# Designing a minibinder for a helix-hairpin-helix protein

The target is a helix-hairpin-helix domain-containing protein from the Terrabacteria group.

Target sequence: MLVDLNTADAQALQRIRGVGPALAEAILAHRAENGPFSSVDELVQVKGIGAASLEKMRPHCYVGDGGAED

Starting binder: MPEEEMRKAKAFLLRVLEELLEKAEDPDVRFIIRLALKMLREEKDPAAMEGYEQDVEVLAEEVMGISAEEFERELEEAVA

All structures here are computed, not measured, so read every effect on binding as a prediction.

## I32F

Ile32, in the binder's second helix, rests against target Ala26 and Lys47. Is the I32F variant predicted to bind less well than the template, the best design so far?

Yes, less well, so the template stays. Phe32 additionally reaches target Ala22, Leu23 and Gly48, but binder Val58 loses target Leu23. The ring may disturb neighboring packing.

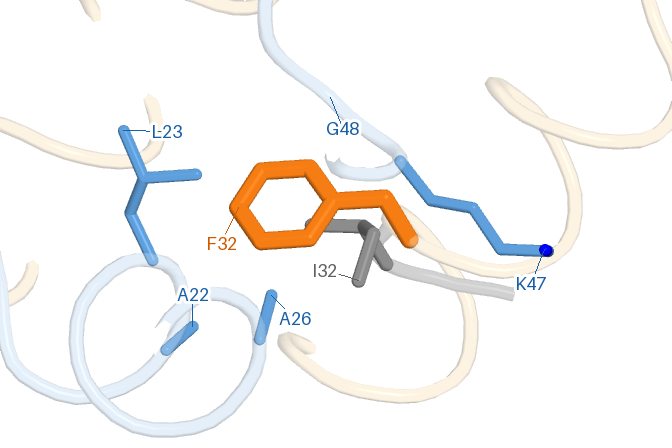
I32F, with the old side chain gray, the new one orange, and target Ala22, Leu23, Ala26, Lys47 and Gly48 blue. In every panel, a dashed line is a polar contact in that particular model; the text goes by what most predictions agree on, which may be fewer bonds.

## Q54M/D55R/E62Y

In the binder's third helix, Gln54 hydrogen-bonds to the backbone of target Gly18, and Asp55 to that of Gly20, Ala22 and Leu23. Binder Glu62 grazes target Gly48 and Gly50. How does Q54M/D55R/E62Y look for predicted binding?

Very poor; it deteriorates sharply, and the template stays. No reliable bound arrangement emerges. Losing the backbone hydrogen bonds is a plausible cause, though the swaps cannot be separated.

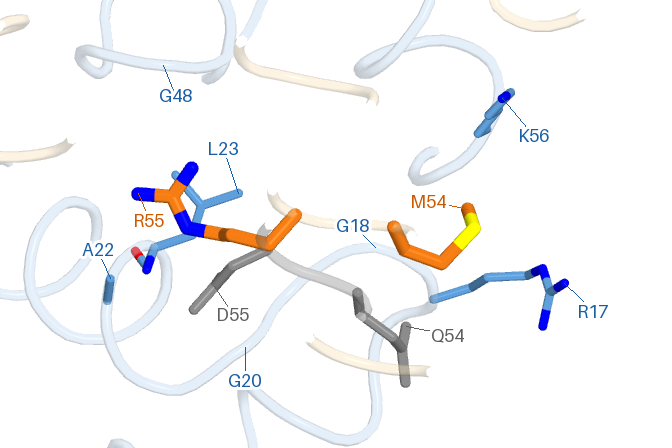
D55R and Q54M, with target Gly18, Gly20, Ala22 and Leu23.

## D55A

Binder Asp55 bonds to the backbone where the target's Gly20 loop enters a helix. Does D55A alone cost any predicted binding?

Yes, binding is lost, and the swap is dropped. Ala55 only brushes target Gly18, Val19 and Gly20. A helix's first turn exposes backbone NH groups, which a carboxylate probably caps and a methyl group cannot.

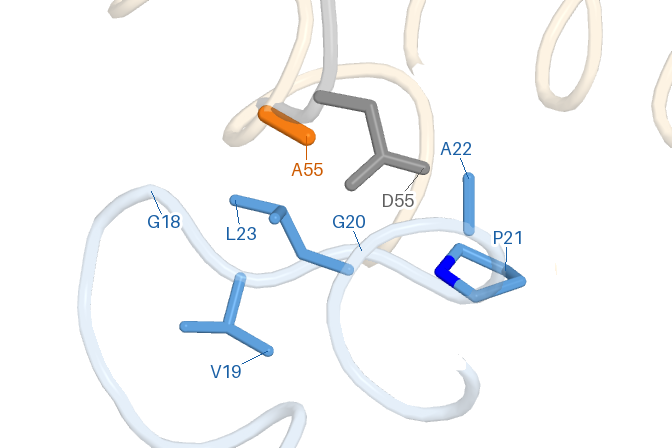
D55A, with target Gly18 through Leu23.

## D28N/A36F/G51Q

Binder Asp28 lies against target Lys47, while binder Ala36 skims target Ala22 and binder Gly51 skims target Gly20 and Pro21. Does D28N/A36F/G51Q reduce predicted binding?

Yes, greatly, and the template stays. The complex cannot be modeled with confidence. Enlarging two small residues near the target may leave too little room, but no single swap can be blamed.

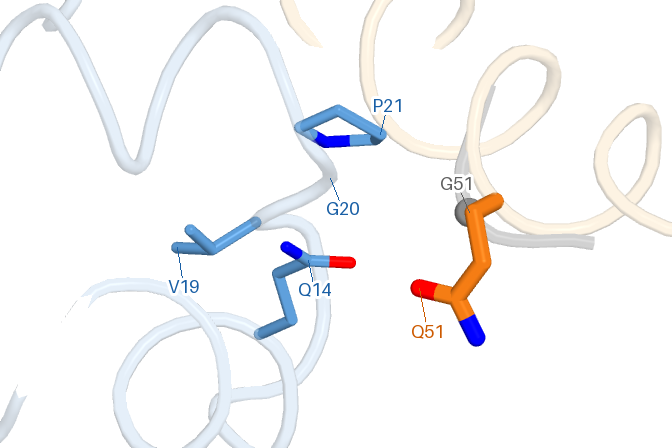
G51Q, with target Gln14, Val19, Gly20 and Pro21.

## E62Q

Binder Glu62 makes only glancing contact with target Gly48 and Gly50. Does the E62Q variant lose predicted affinity?

No, affinity is about preserved, and the template stays. Gln62 settles against target Gly48 and hydrogen-bonds to the Gly50 backbone. The negative charge seems unnecessary, and the new bond may merely replace one with water.

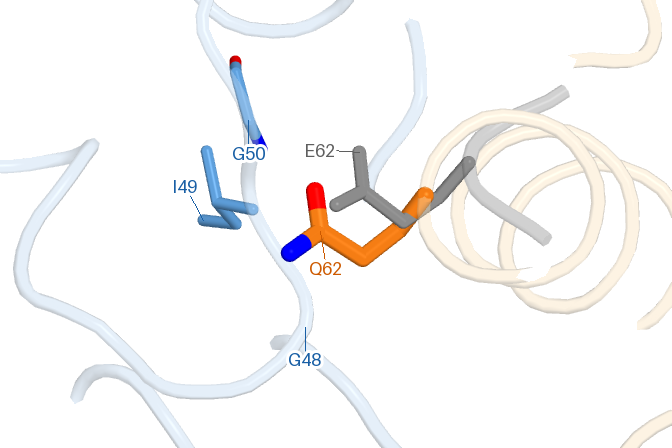
E62Q, with target Gly48, Ile49 and Gly50.

## L35Q/D55Y/E62G

Binder Leu35 brushes target Ala22 and Glu25, binder Asp55 caps the target helix, and binder Glu62 grazes the Gly48 loop. Is L35Q/D55Y/E62G expected to bind less well than the template?

Yes, far less well, so it is discarded. Gln35 skims target Ala22, Gly62 makes no lasting contact, and Tyr55 touches target Leu23 without the backbone bonds. Given D55A, the missing cap probably contributes.

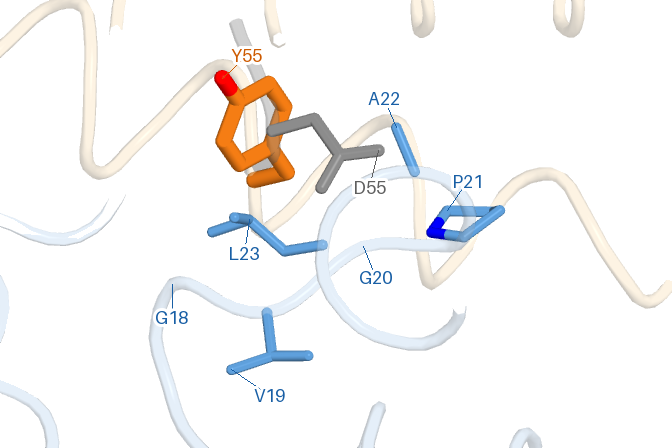
D55Y, with target Gly18 through Leu23.

## D55T

Binder Asp55 hydrogen-bonds to the backbone of target Gly20, Ala22 and Leu23. How does D55T look for modeled binding?

Very poor; it falls steeply, and Asp55 stays. Thr55 keeps the bond to target Gly20 and touches Leu23, but a neutral hydroxyl is probably a weak substitute for a carboxylate. The contacts do not explain why it fares worse than alanine.

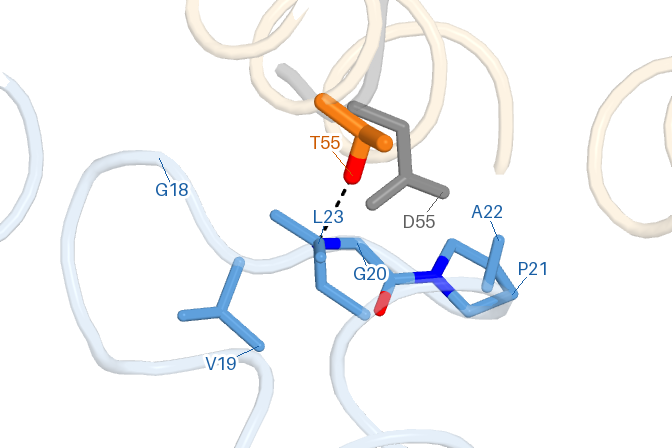
D55T, with target Gly18 through Leu23.

## V58I

Val58, in the binder's third helix, nestles against target Gly18, Leu23 and Ser53. Does V58I cost anything in predicted binding?

No real cost; binding holds, and the template stays. Ile58 meets the same residues, suggesting that extra carbon fits here but adds little.

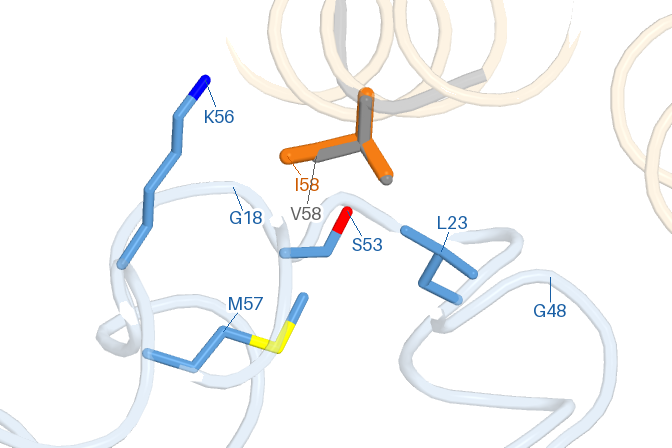
V58I, with target Gly18, Leu23 and Ser53.

## I32T/L35R/V58K

Binder Ile32 contacts target Ala26 and Lys47, binder Leu35 skims target Ala22 and Glu25, and binder Val58 meets target Gly18, Leu23 and Ser53. Does I32T/L35R/V58K reduce computed binding?

Yes, severely, and the template stays. Thr32 only grazes target Lys47, and Arg35 lies against target Glu25. Lys58 keeps valine's partners but approaches the likewise positive target Lys56. Repulsion and lost nonpolar contact could both contribute.

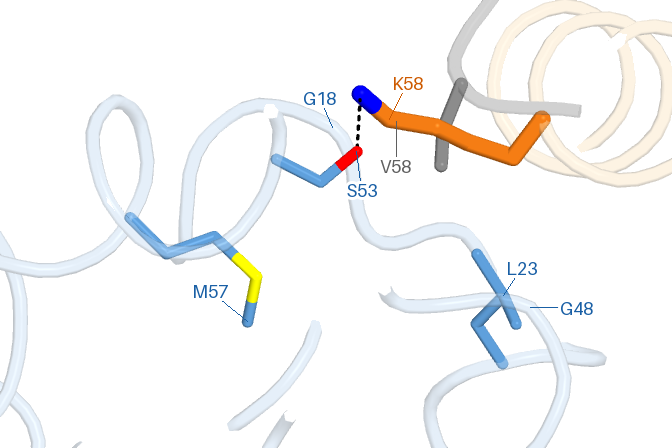
V58K, with target Gly18, Leu23 and Ser53.

## V58T

Binder Val58 offers only carbon to target Gly18, Leu23 and Ser53. Does the V58T variant lose predicted affinity?

No, it gains affinity and becomes the template. Thr58 still touches target Leu23 and now hydrogen-bonds to the Gly18 backbone. Binder Glu62 also gains contacts with target Gly50 and Ser53. Threonine likely succeeds by keeping valine's shape while adding a hydroxyl, which isoleucine lacks.

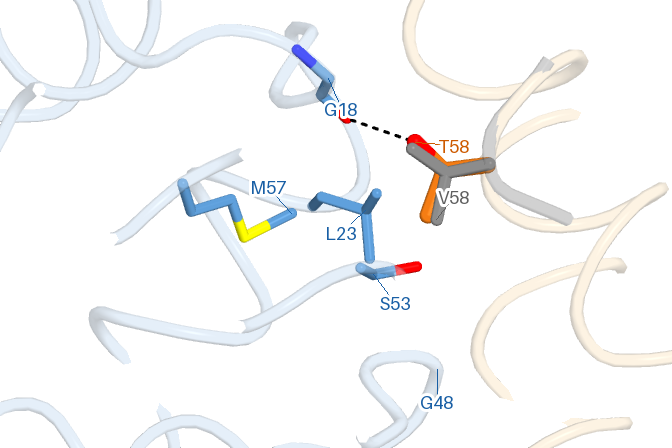
V58T, with target Gly18, Leu23 and Ser53.

## Q54Y

Binder Gln54 touches target Gly18 and bonds to its backbone. Is the Q54Y variant predicted to bind less well than the V58T template?

Yes, less well, so Gln54 stays. Tyr54 lies against target Gly18 and Val19 without the hydrogen bond. This loop appears to favor a polar partner over added surface.

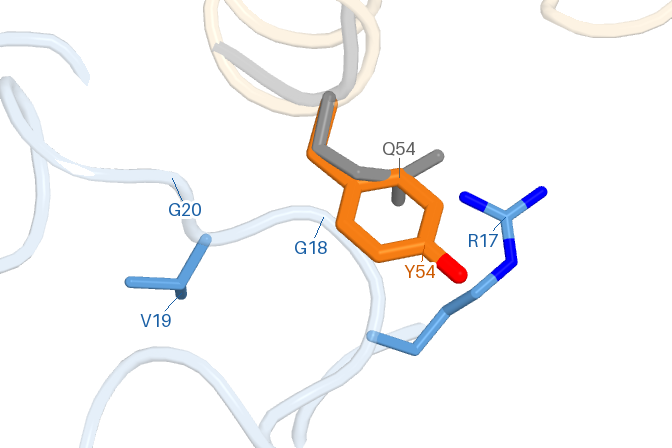
Q54Y, with target Arg17 through Gly20.

## E61K

Glu61, in the binder's third helix, touches target Ala52 and forms a salt bridge with Lys56. How does E61K look for predicted binding?

Unremarkable, with binding about unchanged; the template stays. Lys61 only brushes target Ala52. The lost salt bridge apparently contributes little, perhaps because water competes for it.

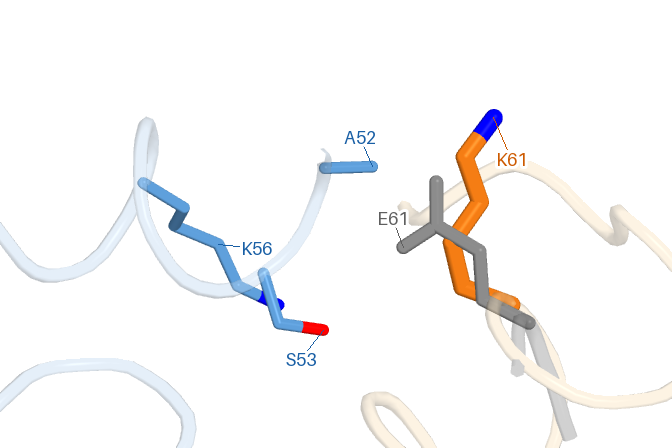
E61K, with target Ala52, Ser53 and Lys56.

## D28S/D55Q/E61Q

Binder Asp28 meets target Lys47, binder Asp55 caps the target helix, and binder Glu61 pairs with target Lys56. Does D28S/D55Q/E61Q cost any expected binding?

Yes, a great deal, and the template stays. Ser28 still touches target Lys47, and Gln61 hydrogen-bonds to target Lys56. Gln55 bonds to the backbone of target Ala22 and Leu23, but not Gly20. Since position 61 tolerates charge reversal, the altered cap is a likelier suspect, though it is not isolated here.

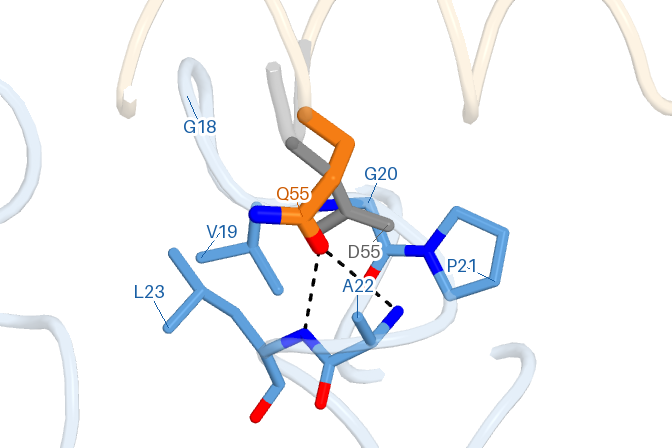
D55Q, with target Gly18 through Leu23.

## D28E

Asp28, in the binder's second helix, rests against target Lys47. Does D28E reduce predicted binding?

No, binding roughly holds, and the template stays. Glu28 keeps the contact. Binder Asp26 gains a salt bridge to target Lys47, while binder Glu62 loses contacts with target Gly50 and Ser53, so the changes may cancel.

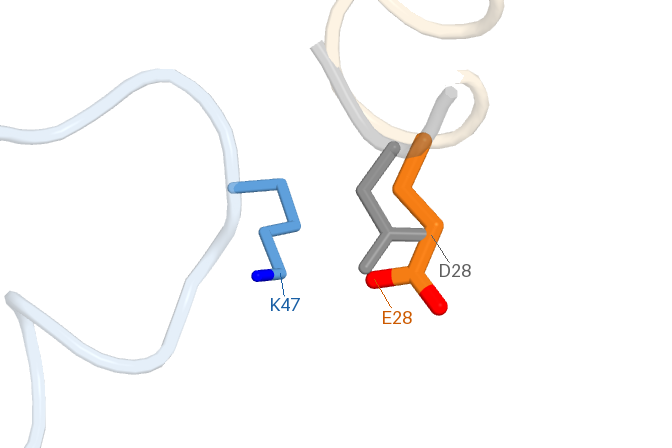
D28E, with target Lys47.

## E62F

In this template, binder Glu62 hydrogen-bonds to target Ser53 and the Gly50 backbone. Does the E62F variant lose modeled affinity?

No, it gains affinity, and V58T/E62F becomes the template. Phe62 covers target Gly48, Ile49 and Gly50, and binder Glu61 picks up a bond to target Ser53. Glycines leave the backbone accessible, so a flat ring probably buries this loop better than glutamate or glutamine can.

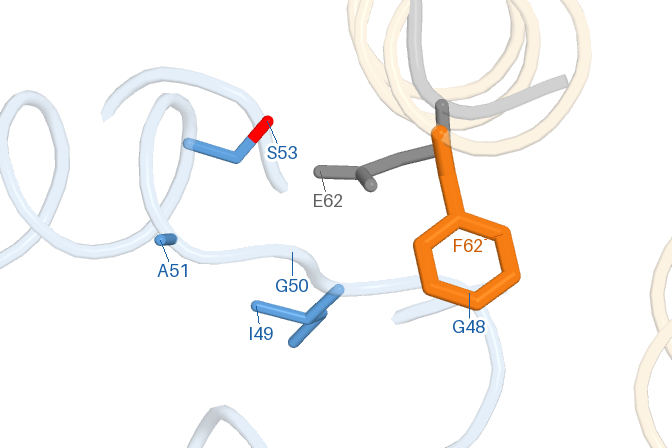
E62F, with target Gly48, Ile49, Gly50 and Ser53.

## M6Y/I32Y/E61M

Met6, in the binder's first helix, has no lasting target contact. Binder Ile32 touches target Ala26, and binder Glu61 engages target Ala52, Ser53 and Lys56. Is M6Y/I32Y/E61M predicted to bind less well than the template?

No, it binds better, and all three swaps are kept. Tyr6 makes no steady contact either, Tyr32 spans target Glu25 and Ala26, and Met61 retains only target Ala52. Unlike Phe32, the tyrosine lies along the target helix without reaching the Lys47 loop. That may help, but no swap can be credited individually.

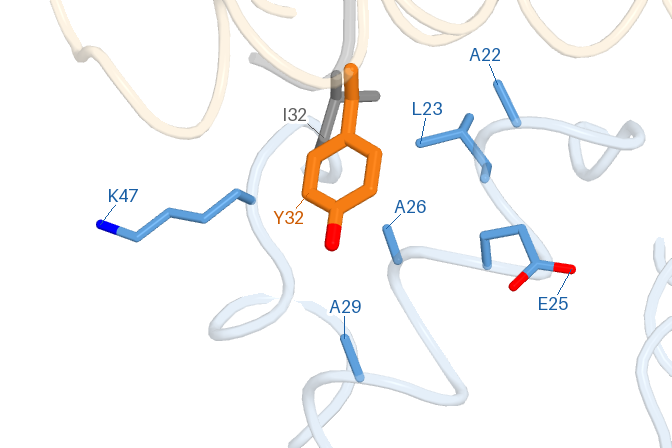
I32Y, with target Glu25, Ala26 and Lys47.

## What the target wants

The best design carries M6Y/I32Y/V58T/E61M/E62F. It is predicted to bind far better than the starting binder, with a confidently modeled interface.

Final binder: MPEEEYRKAKAFLLRVLEELLEKAEDPDVRFYIRLALKMLREEKDPAAMEGYEQDVETLAMFVMGISAEEFERELEEAVA

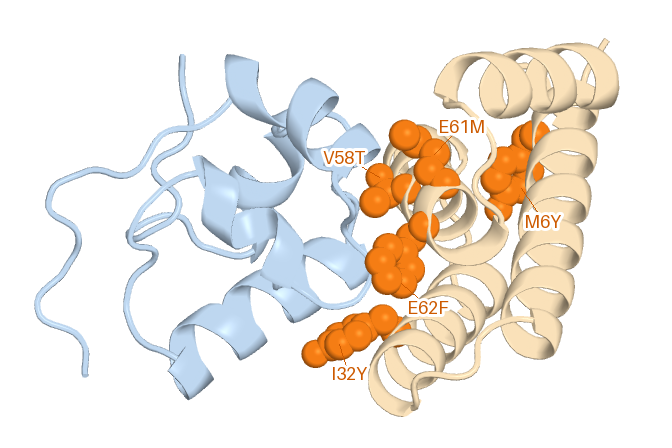
The final complex, with the target pale blue, the binder pale orange and the changed side chains as orange spheres.

The predictions favor a binder whose third helix satisfies the target's exposed backbone. Binder Asp55 supplies a short carboxylate at target Gly20, Ala22 and Leu23, and every design replacing it fares worse. Binder Gln54 and Thr58 offer hydrogen bonds to target Gly18, while Phe62 lays a ring across target Gly48 to Gly50.

In the binder's second helix, Tyr32, Leu35 and Met39 cover the target helix from Pro21 to Ala26, although tyrosine's own contribution is unproven. Binder position 61 needs no salt bridge, and position 28 accepts either acidic residue.

The models argue against trading the backbone bonds at binder positions 54 and 55 for bulk, and against phenylalanine at 32. Lysine at 58 and large residues at 36 and 51 also warrant caution, though they appear only alongside other swaps.